# Recognition of a RelE/ParE family toxin by a minibinder

The target was a RelE/ParE family toxin from a type II toxin-antitoxin system of Flavobacterium sp.; the sequence used may represent a single domain. Its binding site spread over helices, strands and loops, offering hydrophobic patches, charged side chains and backbone available for hydrogen bonding.

Target sequence: MSFKIVIEPRAIFDIQEAVDYYDFKQIGLGEYFFQVLEDHIEVVRNNPFFQIRYKDYYGLPIKKFPFIIFYFIQ

Starting binder sequence: QSLLSPEELAAYFERESGRRASPNVLRIVRRLNRRFNGGASPDLPPARVIALLPPEQAASEEEVVRILREILRQ

This is the structural model for those sequences.
């Protein structure tokens, strides 16, 4: 059973900045980051009920990268 | 769901975020849309990804509230 994923404009921009940063740091690193990010969004899609960070808002830490996917269900 | 061309979509994100789109924004939007558009259960509310935050920002209640106000203002 899968939840619909809506990625808000702020999040798109955050992702763009991370991908651009890692592309600048090392060939292939932006793509690796993006693949890892997609896999974590897939986890949210299949089961979004992870750690609550503030009231009704959830955060899923991204393995190997210093980011948290911040989201809510509405 | 968007009917906009990739260029129109980039312009939309620039207006909404107040930040400049890079060439990666189109790749990111297309790829996420392809992977996560569809397949959702109609009975489940969407999971809305609102930000990609460093851990220290996600721990601050004030920062979380500020991000939410930006998104919900629309």
């Amino acid at each position: 059973m899968s939840f619909k994923i809506v990625i808000e404009p702020r999040a798109i921009f955050d992702i763009q900045e991370a991908v651009d940063y890692y592309d600048f740091k090392q060939i292939g690193l932006g793509e690796y980051f993006f693949q890892v990010l997609e896999d974590h969004i897939e986890v949210v899609r299949n089961n979004p009920f992870f750690q609550i960070r503030y009231k009704d808002y959830y955060g899923l830490p991204i393995k190997k990268f210093p980011f948290i996917i911040f989201y809510f269900i509405q | 769901q968007s009917l906009l061309s990739p260029e129109e979509l980039a312009a939309y994100f620039e207006r909404e975020s107040g930040r400049r789109a890079s060439p990666n924004v189109l790749r990111i939007v297309r790829r996420l849309n392809r992977r996560f558009n569809g397949g959702a259960s109609p009975d489940l509310p969407p999971a809305r990804v609102i930000a990609l935050l460093p851990p220290e920002q996600a721990a601050s209640e004030e920062e979380v509230v500020r991000i939410l106000r930006e998104i919900l203002r629309q």

The 74-residue binder laid its second helix against the target's helices, paired its single strand with the target's backbone, and brought its fourth helix against aromatic side chains. All structures and outcomes described here are predictions of a structural model, plausible but untested by experiment. Each variant was made from, and compared with, the working design, meaning the best design up to that point.

## The two ends of the second helix

Changing the binder's asparagine 24 to arginine was computed to be neutral, and the edit was not kept. Near the start of the second helix, Asn24 had hydrogen-bonded to the target's Asp20. Arginine made this a salt bridge, while binder Val25 and Ile28 gained packing on target Phe13 and Ile12, respectively. The cost of desolvating and ordering a long, charged side chain may have offset these gains.

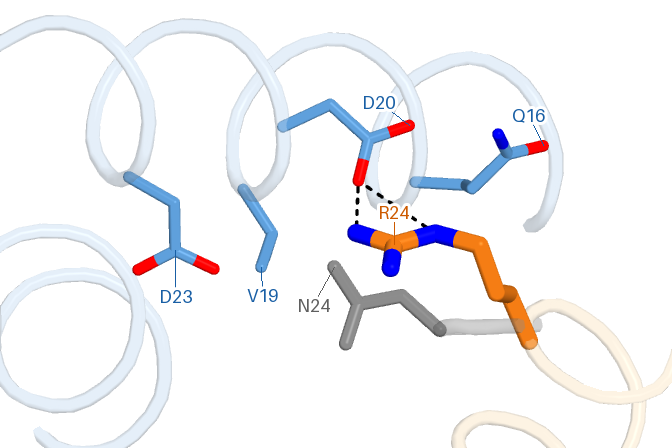
Binder asparagine 24 (gray) to arginine (orange), with target Gln16, Val19, Asp20 and Asp23 in blue. Only one of the repeated predictions is pictured each time, with dashes for its possible hydrogen bonds; the text counts only contacts that most of the models share.

At the helix's other end, phenylalanine 36 to methionine was disfavored by the calculation and dropped. The ring had lain against target Ile5, Glu38, Ile41, Glu42 and Arg45. Methionine kept the isoleucines, reached target Ile7 and made a backbone hydrogen bond to Arg45, but no longer covered the glutamates. A broad, rigid ring probably filled this surface better than a flexible chain.

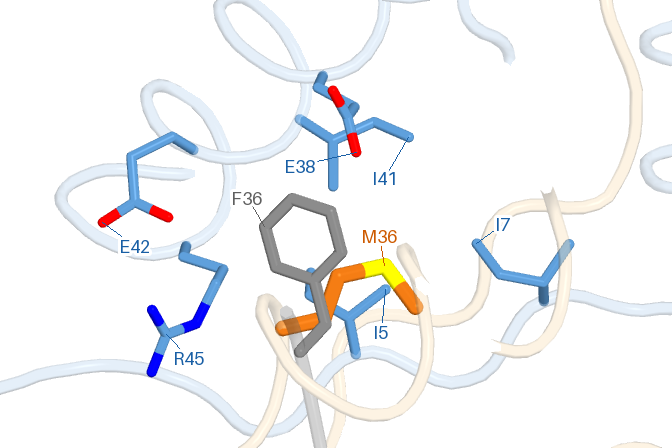
Binder phenylalanine 36 to methionine, with target Ile5, Ile7, Glu38, Ile41, Glu42 and Arg45.

## The long loop and the flanking helices

Serine 41 to aspartate, in the loop leading to the binder's strand, made no computed difference and was set aside. Both residues formed a main-chain hydrogen bond with target Ser2, an interaction that asks little of the side chain.

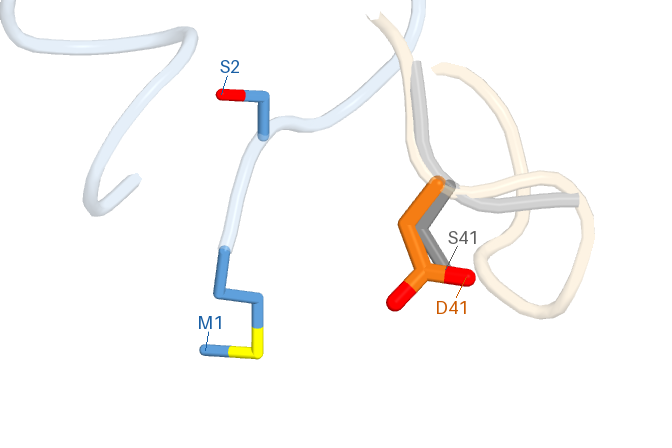
Binder serine 41 to aspartate, beside target Met1 and Ser2.

The calculation was indifferent to glutamate 61 to arginine in the binder's fourth helix, so glutamate stayed. Either residue rested against target Tyr54, suggesting that this contact used the side chain's carbon stem more than its charge.

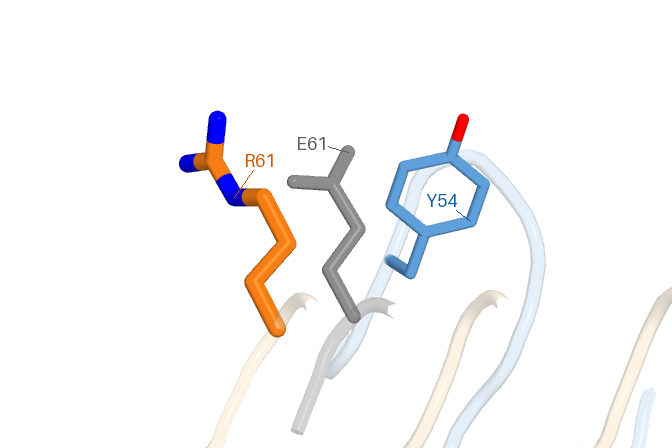
Binder glutamate 61 to arginine, beside target Tyr54.

A variant combining valine 25 to alanine, in the second helix, with serine 41 to aspartate was computed to be neutral, and neither edit was retained. Alanine preserved valine's packing on target Gln16 and added a backbone hydrogen bond to it, while aspartate maintained the main-chain bond to target Ser2. A smaller nonpolar residue at binder position 25 thus appeared tolerable.

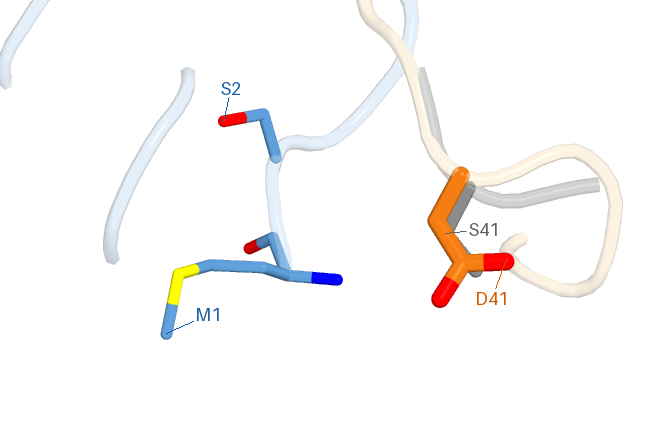
Binder serine 41 to aspartate in the combined variant, with target Met1 and Ser2.

## The strand and its approach

Within the binder's strand, alanine 51 to isoleucine was computed to be unfavorable and was discarded. Isoleucine retained alanine's backbone pairing and packing with target Phe70 and also touched target Arg10. However, binder Glu61, Val64 and Val65 all lost contact with target Tyr54, suggesting that the added bulk displaced the fourth helix.

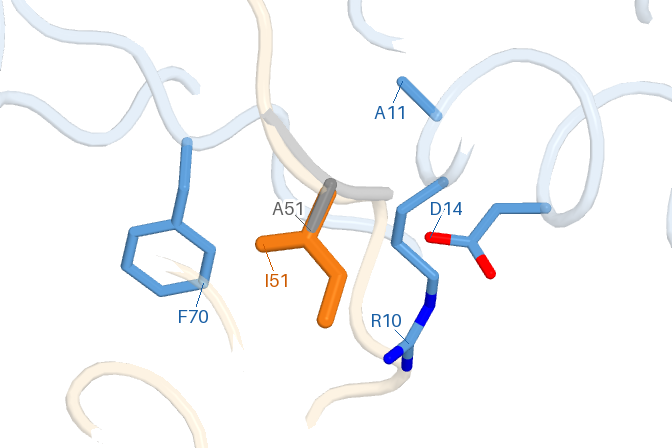
Binder alanine 51 to isoleucine, with target Arg10, Ala11, Asp14 and Phe70.

Leucine 44 to glycine in the loop, together with leucine 52 to valine in the strand, was neither favored nor disfavored, and both leucines remained. Glycine gave up most of the packing on target Met1 and Phe3. Valine kept the backbone bond to target Asp14 and contact with Ile15, Leu37 and Phe67, but no longer packed against Asp14 or Ile69. Other loop contacts were lost, while binder Pro54 and Ala58 reached target Phe67 and Phe70, respectively. Gains may have balanced losses, though the edits' separate effects could not be resolved.

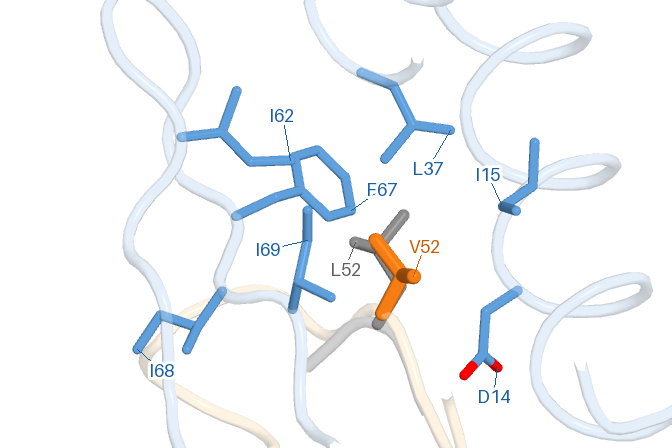
Binder leucine 52 to valine, with target residues including Asp14, Ile15, Leu37, Phe67 and Ile69.

## Around the target's Gln16

Just before the binder's second helix, serine 22 to aspartate was computed to be neutral and was not adopted. Serine had only grazed target Gln16 and Asp20. Aspartate hydrogen-bonded to Gln16, but binder Asn24 lost its bond to Asp20, apparently an even exchange.

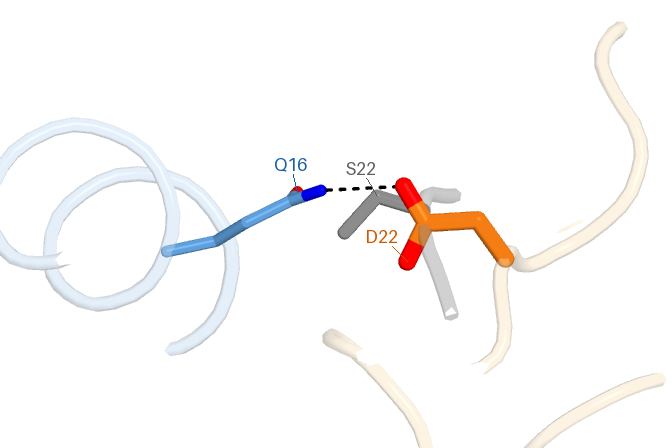
Binder serine 22 to aspartate near target Gln16, with the old binder superimposed on the new pose.

The calculation favored valine 25 to leucine, and this variant became the working design. Both side chains lay against target Gln16. Nearby, binder Asn24 gained packing on target Val19, while farther along the helix Arg35 lost its salt bridge to target Glu38. Leucine's longer reach and greater helix propensity may have seated the helix better.

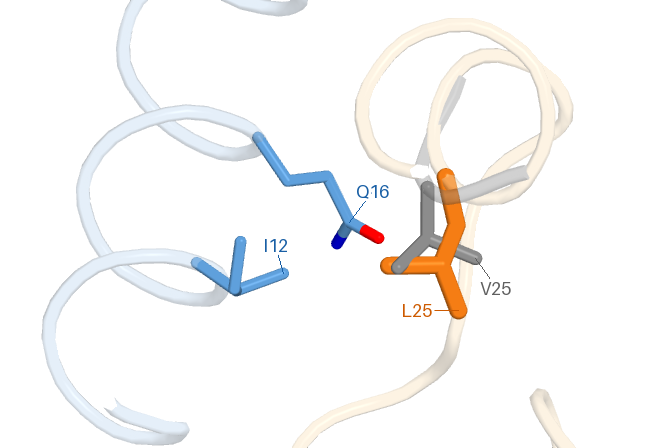
Binder valine 25 to leucine, with target Ile12 and Gln16.

## The strand's entry and exit

Arginine 48 to methionine, early in the binder's strand, was strongly disfavored by the calculation and rejected. Arginine had packed against target Val6 and Phe72, paired with the Phe72 backbone and formed a salt bridge with target Glu8. With methionine the pose shifted: its backbone paired with target Lys4 and Val6, and its side chain lay among target residues including Phe3, Ile5, Val44 and Tyr71. The charge pair had probably helped to hold the strand in register.

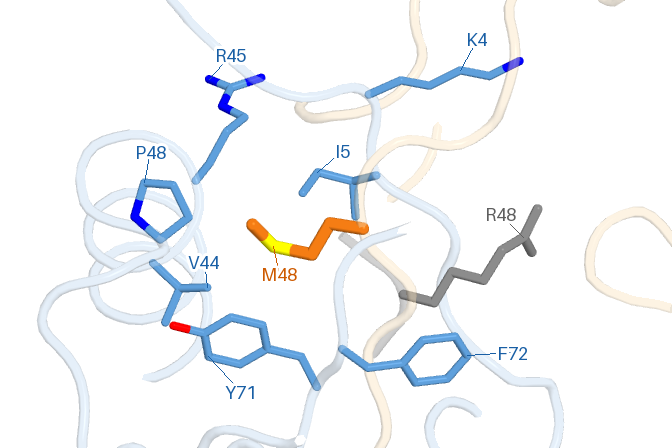
Binder arginine 48 to methionine, with target Lys4, Ile5, Val44, Arg45, Pro48, Tyr71 and Phe72.

Leucine 26 to histidine in the second helix and proline 55 to alanine in the third were jointly computed to be favorable, and both entered the working design. Binder position 26 had no persistent target contact in either form. Ala55 kept proline's packing on target Pro66, reached target Ile68 and formed a main-chain hydrogen bond with Pro66. The binder's first helix also gained packing on target Pro9 and Phe13. Alanine supplies the amide hydrogen that proline lacks, a plausible source of the benefit, but neither edit was tested alone.

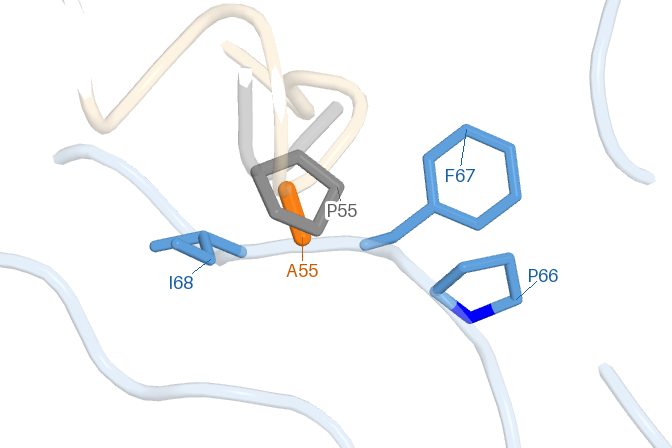
Binder proline 55 to alanine, with target Pro66, Phe67 and Ile68.

## The acidic patch and the interface margins

In the binder's second helix, arginine 35 to tyrosine was computed to be unfavorable, so arginine stayed. Tyrosine still lay against target Glu38 but could not replace the salt bridges to target Asp39 and Glu42. This acidic patch seemed to call for positive charge as well as packing.

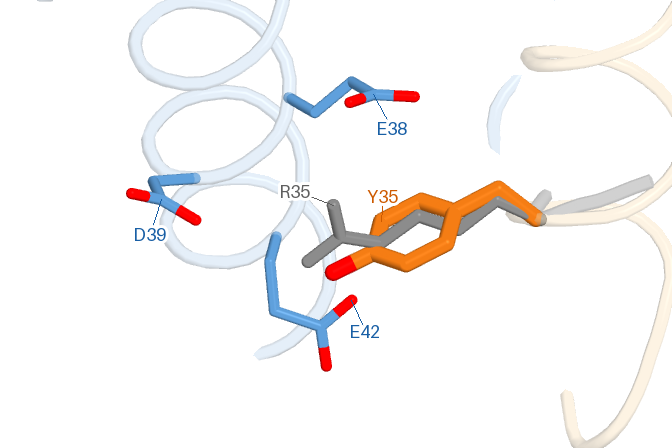
Binder arginine 35 to tyrosine, facing target Glu38, Asp39 and Glu42.

Alanine 58 to isoleucine, in the third helix, left the computed outcome essentially unchanged and was not carried forward. A glancing contact with target Ile68 became firm packing, but binder Ala55 stopped packing against target Pro66, perhaps cancelling the gain.

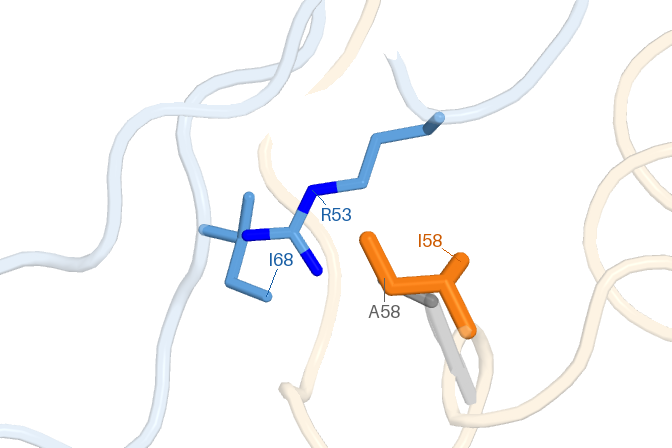
Binder alanine 58 to isoleucine, with target Arg53 and Ile68.

Asparagine 37 to glutamate, in the loop after the second helix, was favored by the calculation and joined the working design. Neither residue made lasting contact with the target. The gains appeared in the binder's fourth helix, where Glu61 hydrogen-bonded to the backbone of target Lys55, and Val65 and Arg69 settled against target Tyr57. The contacts did not explain how the edit produced this effect.

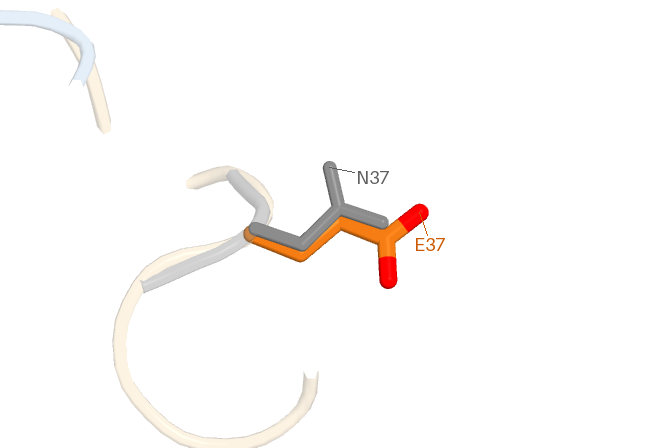
Binder asparagine 37 to glutamate, with no target residue near enough to be drawn.

## Side chains near the target's Ile15 and Gln16

Made alone, leucine 52 to valine was computed to be unfavorable and was not kept. Valine preserved the backbone bond to target Asp14 and packing on Ile15 and Phe67, and touched target Leu37, but lost packing on Asp14, Phe33 and Ile69. Binder Val65 and Arg69 also left target Tyr57. The shorter side chain probably underfilled the pocket. Because this edit had been tolerated alongside Gly44 in an earlier working design, its cost appeared to depend on context.

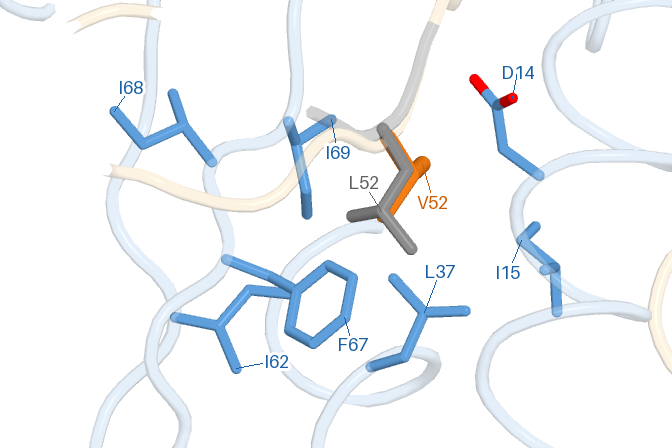
Binder leucine 52 to valine alone, with target residues including Asp14, Ile15, Leu37, Phe67 and Ile69.

The calculation strongly disfavored leucine 25 to lysine, and leucine was retained. Lysine still rested on target Gln16, but binder Ser22 lost its backbone hydrogen bond to that residue, and binder Leu9 and Tyr12 came away from target Phe13. Since alanine, valine and leucine had all been accommodated, the likely difficulty was a charge placed where the binder's first two helices closed against the target.

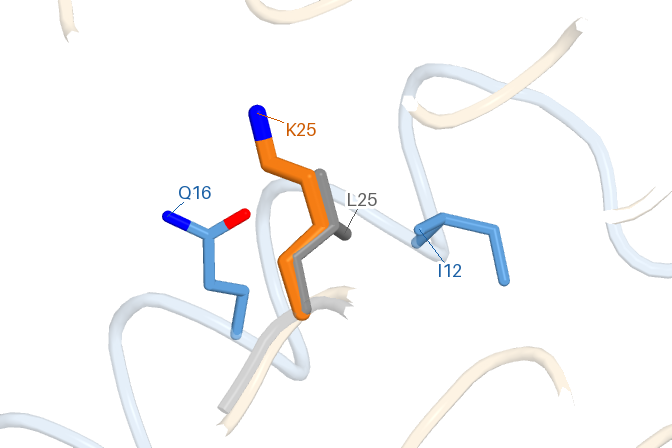
Binder leucine 25 to lysine, with target Ile12 and Gln16.

## The whole interface

The best design carried valine 25 to leucine, leucine 26 to histidine, asparagine 37 to glutamate and proline 55 to alanine. It was computed to be far more favorable than the start, and its interface was predicted with confidence.

Final binder sequence: QSLLSPEELAAYFERESGRRASPNLHRIVRRLNRRFEGGASPDLPPARVIALLPAEQAASEEEVVRILREILRQ

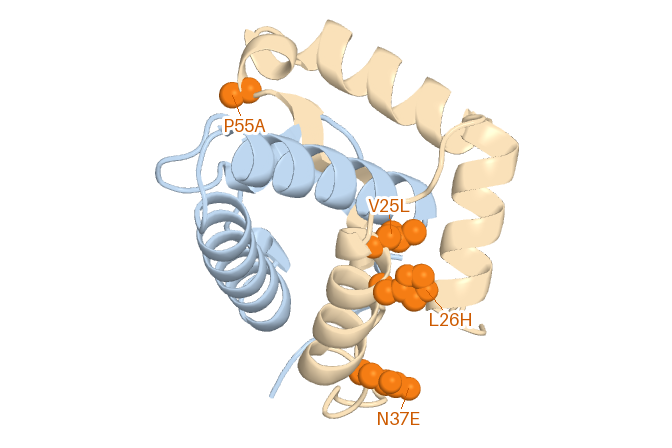
The final complex, with the target in pale blue, the binder in pale orange and side chains that differ from the start as orange spheres.

The predictions favored a binder whose strand, from Ala47 to Leu53, hydrogen-bonded along the target's backbone. Within it, they preferred arginine at 48 opposite target Glu8, a small residue at 51, and leucine at 52 in the hydrophobic pocket. On the binder's second helix, they favored leucine at 25, a positive side chain at 35 facing the acidic patch, and an aromatic ring at 36. Alanine at 55 together with histidine at 26 was also favored, as was glutamate at 37, for less evident reasons.

The edits tried at binder positions 22, 24, 41, 58 and 61 made little computed difference, even when they added a contact. The predictions argued against lysine at 25, loss of the charge at 35 or 48, and a slimmer side chain at 36. They also argued against enlarging 51 or shortening 52 on its own, both of which loosened the modelled packing of the binder's fourth helix on target Tyr54 or Tyr57.